# Mutating a minibinder against a macro domain

A leucine juts from a helix on the surface of our target, a macro domain-containing protein. A glycine-rich loop lies to one side of it, and a proline and some charged residues lie to the other.

Target sequence: MASLRVFKGDITQLDVDCIVNAANSSLLGGGGVDGAIHLAGGPALLDECKSLGGCETGQAKITKGYHLKARHIIHTVGPIWHEHSPNEADQLLLSCYLNSLKLCLKKNLQTIAFPAISTGIYGFPPKRAAPLVVKNVRDFCRNHPELKEVIFCCFDIENKSLYEEALRH

The starting design is a helical minibinder of 80 residues: MIKELIKDILEFLERVGDPNLAKFYKELKDAQEYFEKKGDYKSLINYVAIALDLMLEQAEPENKPVVREFIKRVEKLKRQ

In silico complex, binder last:
Amino acid sequence: MASLRVFKGDITQLDVDCIVNAANSSLLGGGGVDGAIHLAGGPALLDECKSLGGCETGQAKITKGYHLKARHIIHTVGPIWHEHSPNEADQLLLSCYLNSLKLCLKKNLQTIAFPAISTGIYGFPPKRAAPLVVKNVRDFCRNHPELKEVIFCCFDIENKSLYEEALRH
Amino acid sequence: MIKELIKDILEFLERVGDPNLAKFYKELKDAQEYFEKKGDYKSLINYVAIALDLMLEQAEPENKPVVREFIKRVEKLKRQ
């Protein structure tokens, strides 16, 4: 089973096969981690994203990593919390993680890092998200031993603590 | 026009010498060359908007008001 760990820091600096971008449905950049990824990746990344034609909530699409240390970027669109029932938002959030892991497997990639999807401006409650995400990602990894490492890359101390606690269960 | 905005941003970056903003000079010049060669000014405007949002976050407090004025200019260009 893959190593599951938490890292507080800059996802754009990670030397992994894939990093995941918390994107909006246009895939053409935004604030926060999305903007940082586009700047670190360079203009060719934005150009490739343009050719993808957007992405629906819960879905994921893959690009090259360009100037990043990561070899690929998986762009996924998390739910906006208040646009859905709580159960629907849960399922869309899980879809982001699971579809990203499936793309990683499809490309024969072994290491992946996730930001805390939807728990910023999209409003998904962090205390709800972390245990839900960790449980389902761990279950996926048990069934897919070709994955070697999953990193939960947290920007802030609250999410770091929540993911560390979730990993203890 | 986006060319005039980029020129003004680059002149600002040279003039103020804010160390937190130094990397944006090369990044903006490289993006301008990339997208102008393709004739894709819509993507260039979008890339500049992304860069300006990060500049606002990283700029020294005294430089943030000028960055906000650049953001207003790029947002107008996005609507055209």

The binder's second and third helices cover that leucine, Leu39, and the proline, Pro43, reaching as far as the target's Asp47. All structures and changes in binding described here come from computation, with no experimental measurement. Each mutant is built on and compared with the best design so far, the incumbent.

## Tyr34Lys

Tyr34, on the binder's second helix, rests against the target's Pro43, Ala44 and Asp47 and hydrogen bonds to that aspartate. The mutant ranks far worse than the starting design, and no reliable binding pose emerges. Lysine could in principle pair with Asp47, but its flexible chain probably cannot replace the ring's broad surface.

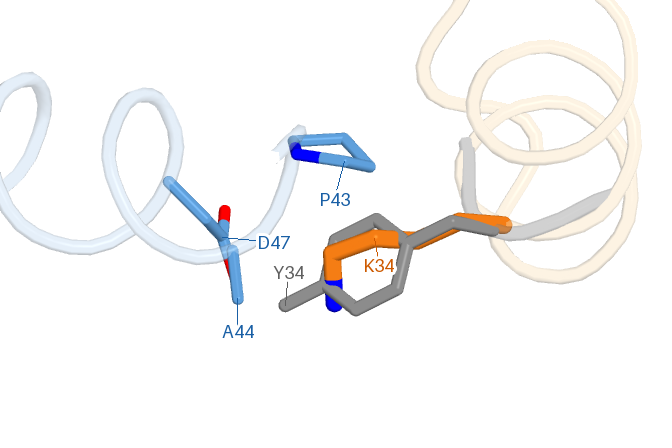
Tyr34Lys, with the old side chain in gray, the new one in orange, and target residues Pro43, Ala44 and Asp47 in blue. Only one of the repeated predictions is pictured each time, with dashes for its possible hydrogen bonds; only those that persist from model to model count as bonds in the text.

## Glu27Tyr

Earlier in the same helix, Glu27 lies against the target's Leu39. With tyrosine, the modelled interaction gets stronger, and this mutant becomes the incumbent. The ring touches Leu39 and also reaches the neighboring Ala40. An aromatic face likely suits this nonpolar patch better than a carboxylate does.

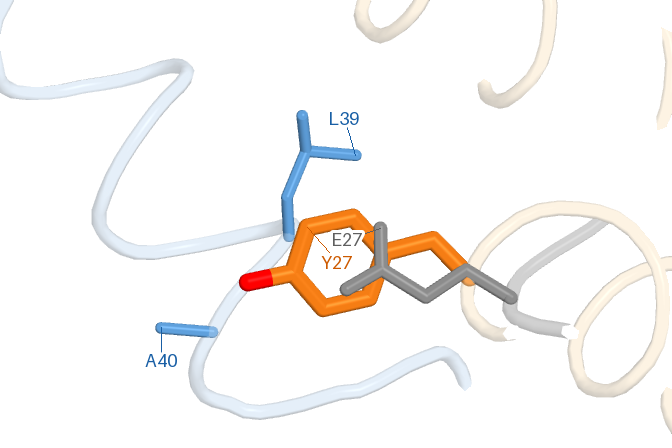
Glu27Tyr beside the target's Leu39 and Ala40.

## Tyr34Phe + Asn46Val

The binder's Tyr34 hydrogen bonds to target Asp47, while Asn46, on the third helix, bonds to the backbone of target Leu28. The pair scores below the incumbent. Phenylalanine keeps the ring contacts, but valine only grazes the target's Leu28 and Leu46. Both hydrogen bonds are gone, and either loss could be responsible.

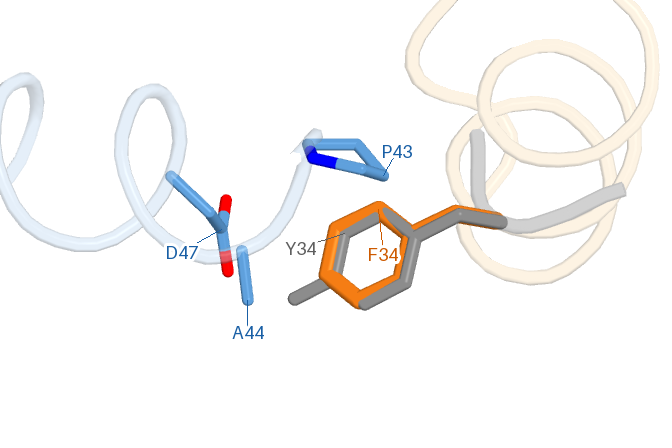
Tyr34Phe with the target's Pro43, Ala44 and Asp47.

## Glu36Lys + Ala49Ser

Neither Glu36 nor Ala49, on the binder's second and third helices, keeps up contact with the target. Predicted binding is essentially unchanged, so the incumbent stays. The new side chains also remain off the interface, and some added packing between binder Lys38 and target Asp47 brings no evident benefit.

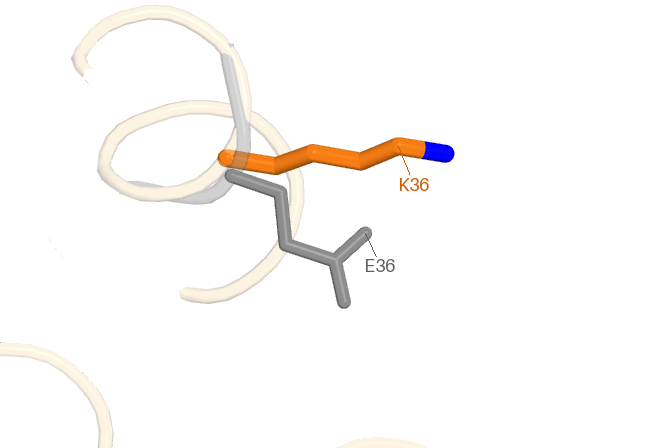
Glu36Lys, with no target residue near enough to draw.

## Phe35Ser + Ala51Gln

The binder's Phe35 covers target Pro43 and Leu46, and its Ala51 sits against target Leu39. The result is a large predicted loss. The binder adopts a different pose, in which serine just brushes Leu39 and glutamine skims target Leu28. Removing a ring, crowding a small residue's space, or both may undo the original fit.

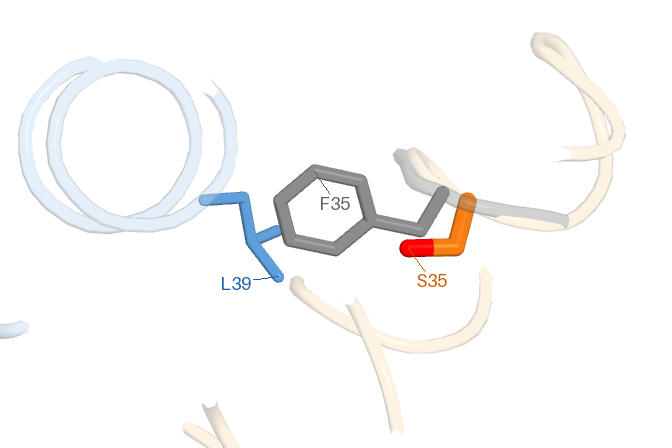
Phe35Ser near the target's Leu39, with the old binder laid onto the new pose.

## Asp40Trp + Ile50His

Asp40, in a binder loop, forms a salt bridge with target Lys50 while lying near the like charge of target Asp47. The binder's Ile50 nestles against the target's Gly29, Gly35 and Leu39. This mutant scores far below the incumbent and cannot be placed on the target with confidence. Losing the salt bridge or putting a polar ring into a nonpolar contact might explain it.

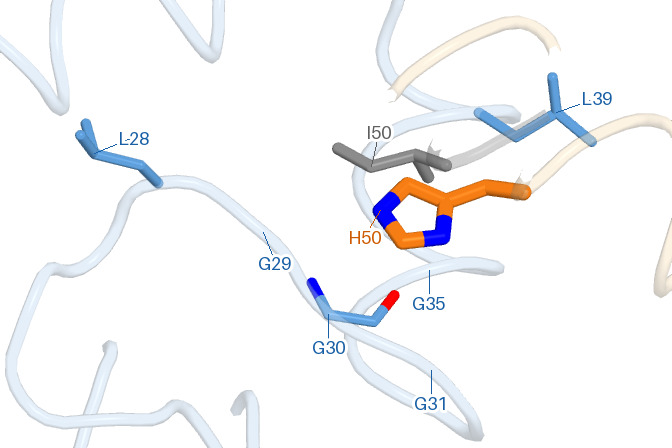
Ile50His with the target's Leu28, Gly29, Gly30, Gly31, Gly35 and Leu39.

## Pro65Glu

Pro65 belongs to the binder's fourth helix and has no lasting target contact. The mutant ranks about level with the incumbent and is not kept. Glutamate finds no partner on the target either, which fits the neutral result.

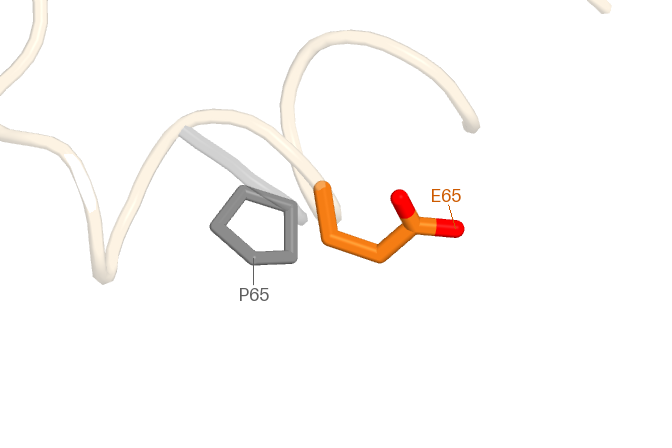
Pro65Glu, with no target residue within drawing range.

## Phe35Ala + Leu54Trp

Binder Phe35 meets the target's Pro43 and Leu46, while Leu54, on the third helix, meets the target's Ala36 and Leu39. The combination is computed to be highly unfavorable. Alanine loses touch with the target, and the pose shifts. Tryptophan lies against target Gly35, His38 and Leu39 and hydrogen bonds to the Gly30 backbone, but binder Asn46 loses its hydrogen bond and Tyr47 loses part of its packing. The new contacts apparently do not repay those given up.

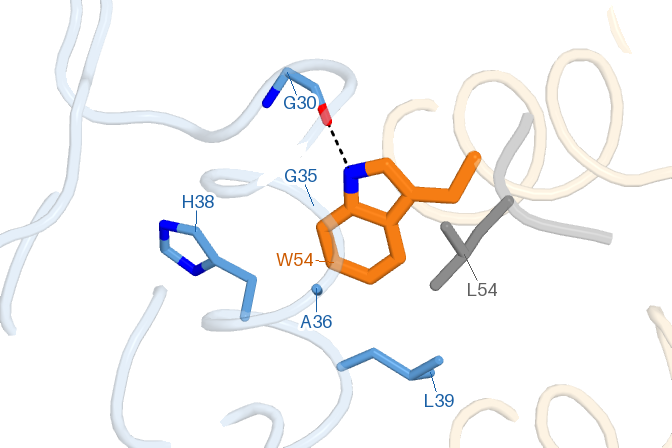
Leu54Trp among the target's Gly30, Gly35, Ala36, His38 and Leu39.

## Tyr34His + Ile50Val

The binder's Tyr34 spans target Pro43, Ala44 and Asp47, and its Ile50 spans target Gly29, Gly35 and Leu39. The modelled interaction gets weaker. Histidine preserves the hydrogen bond to Asp47 but no longer packs against it, valine reaches only Gly35, and binder Asn46 loses its bond to the target backbone. The smaller side chains may leave the fit too loose.

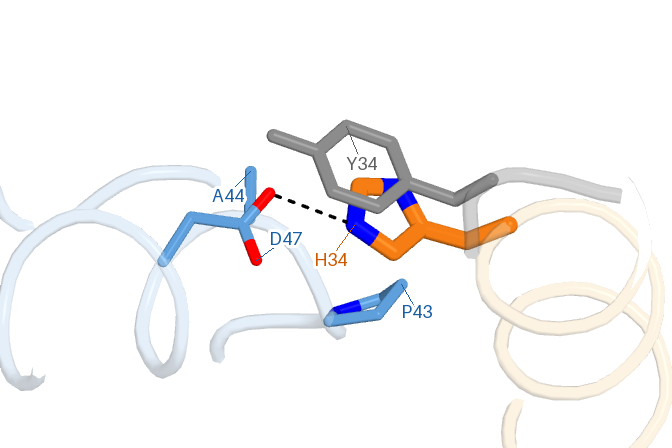
Tyr34His beside the target's Pro43, Ala44 and Asp47.

## Glu57Arg

Glu57, late in the binder's third helix, has no regular partner on the target. Reversing its charge makes no appreciable difference to the ranking, and the incumbent remains. Arginine grazes the target's Gly31 and Gly32, probably too lightly to matter.

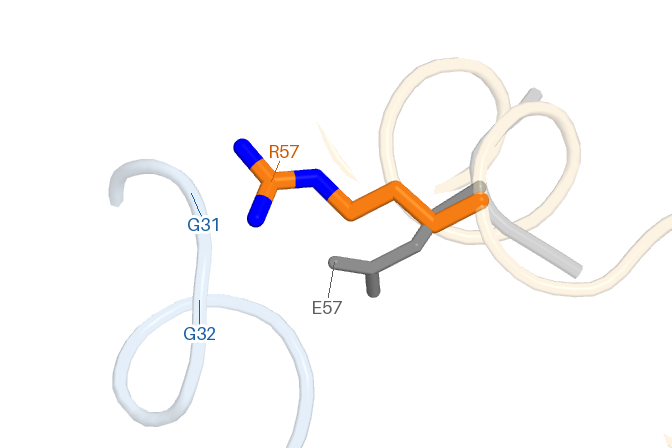
Glu57Arg near the target's Gly31 and Gly32.

## Ala31Asn

In the incumbent, Ala31 on the second helix makes only glancing contact with target Pro43. The mutant ranks far worse. Asparagine touches Pro43 just as lightly, but binder Tyr47 comes away from target Gly42 and Pro43, and binder Ile50 from Leu39. A small residue here seems to let its neighbors settle onto the target.

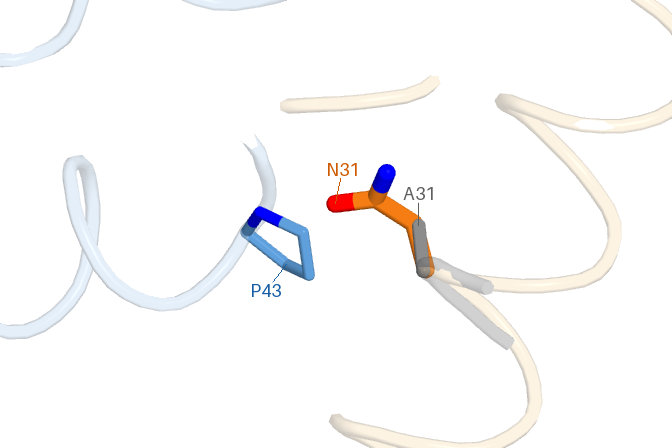
Ala31Asn next to the target's Pro43.

## Phe35Met + Leu54Ile

These mutations exchange one hydrophobic side chain for another at binder Phe35, over target Pro43 and Leu46, and binder Leu54, over target Ala36 and Leu39. The modelled interaction gets much weaker. Methionine retains the ring's partners and isoleucine touches target Gly35 and Leu39, yet binder Tyr47 loses Gly42 and Leu46. Shape may matter as much as hydrophobicity, though neither mutation can be singled out.

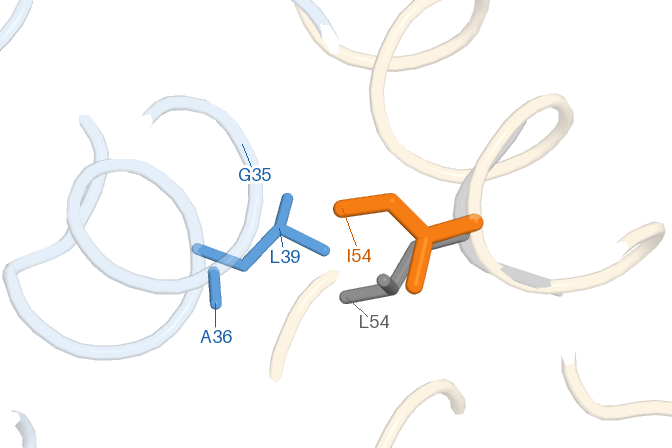
Leu54Ile with the target's Gly35, Ala36 and Leu39.

## Tyr27Arg + Lys38Glu

The binder's Tyr27 covers target Leu39 and Ala40, and its Lys38 forms a salt bridge with target Asp47. A large predicted loss follows. Arginine still touches Leu39 and hydrogen bonds to its backbone, but binder Ile50 and Ala51 lose that leucine. Glutamate makes no stable contact, plausibly because Asp47 repels it. Both packing and charge could contribute.

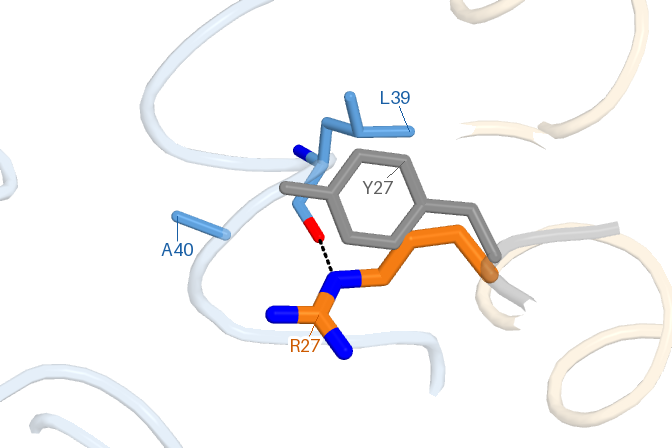
Tyr27Arg beside the target's Leu39 and Ala40.

## Tyr47Phe + Leu54Ser

On the binder's third helix, Tyr47 sits among target Leu39, Gly42, Pro43 and Leu46, and Leu54 touches target Ala36 and Leu39. The mutant scores above the incumbent and replaces it. Phenylalanine keeps all of tyrosine's partners, serine only brushes Leu39, and binder Phe24 and Ala51 lose contact with that leucine. The contacts alone do not explain the predicted gain. The nonpolar site may prefer a ring without a hydroxyl, but neither mutation is tested alone.

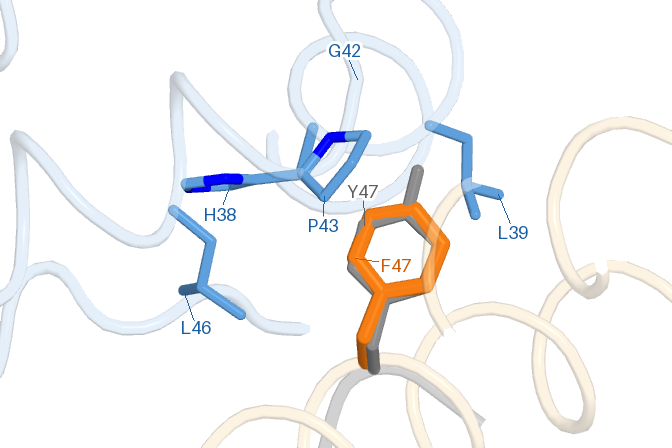
Tyr47Phe among the target's His38, Leu39, Gly42, Pro43 and Leu46.

## Tyr27Leu + Phe47Asn

Binder Tyr27 now rests on target Leu39, while binder Phe47 contacts Leu39, Gly42, Pro43 and Leu46. Replacing both is computed to be very unfavorable, and the incumbent stands. Leucine keeps the Leu39 contact, but asparagine scarcely reaches Pro43 and Leu46. A short polar side chain probably leaves that surface poorly covered, although the change at position 27 may share the cost.

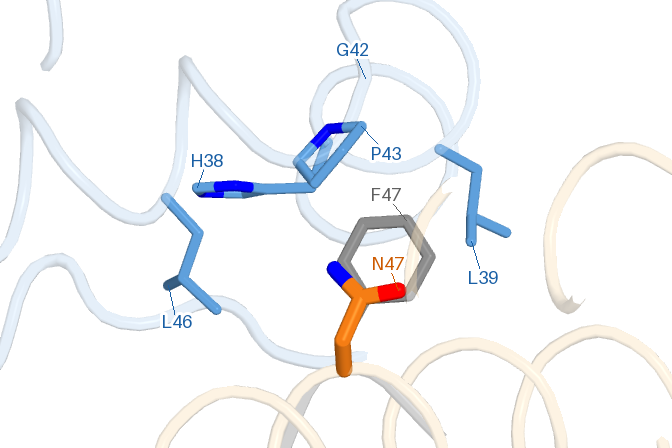
Phe47Asn with the target's His38, Leu39, Gly42, Pro43 and Leu46.

## Glu27Tyr + Tyr47Phe + Leu54Ser

The best design overall carries these three mutations. It ranks far better than the start, and its interface is predicted with confidence.

Final sequence: MIKELIKDILEFLERVGDPNLAKFYKYLKDAQEYFEKKGDYKSLINFVAIALDSMLEQAEPENKPVVREFIKRVEKLKRQ

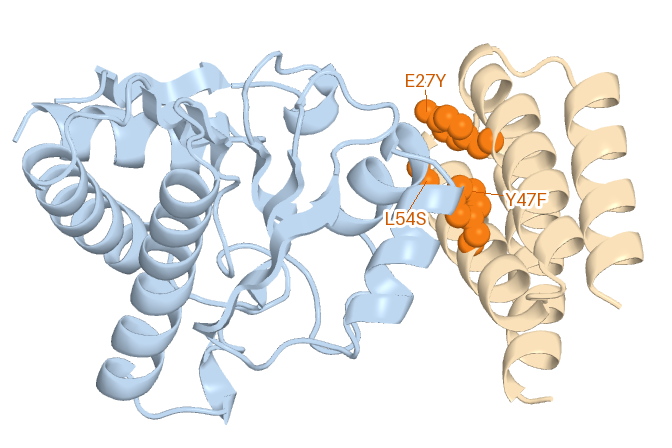
The final complex, with the target in pale blue, the binder in pale orange, and the side chains changed by Glu27Tyr + Tyr47Phe + Leu54Ser as orange spheres.

## What this target wants from a binder

The predictions favor a close nonpolar cover over the target's Leu39, Pro43 and Leu46. The binder supplies it with aromatic rings at Tyr27, Tyr34, Phe35 and Phe47, and with the branched Ile50 beside the glycine-rich loop. Binder position 31 appears best kept small, while position 54 can do without a large hydrophobic residue, at least alongside Phe47.

Around that core, the favored designs keep polar partners: binder Tyr34 and Lys38 for target Asp47, binder Asp40 for target Lys50, and binder Asn46 for the backbone of target Leu28. Most of these positions change only in paired mutations, so their individual worth is uncertain.

The predictions argue most directly against lysine at binder position 34 and asparagine at 31. They also disfavor combinations that remove the ring at 35 or 47, enlarge 51 or 54, replace Ile50, or put a negative charge at 38, opposite the target's Asp47.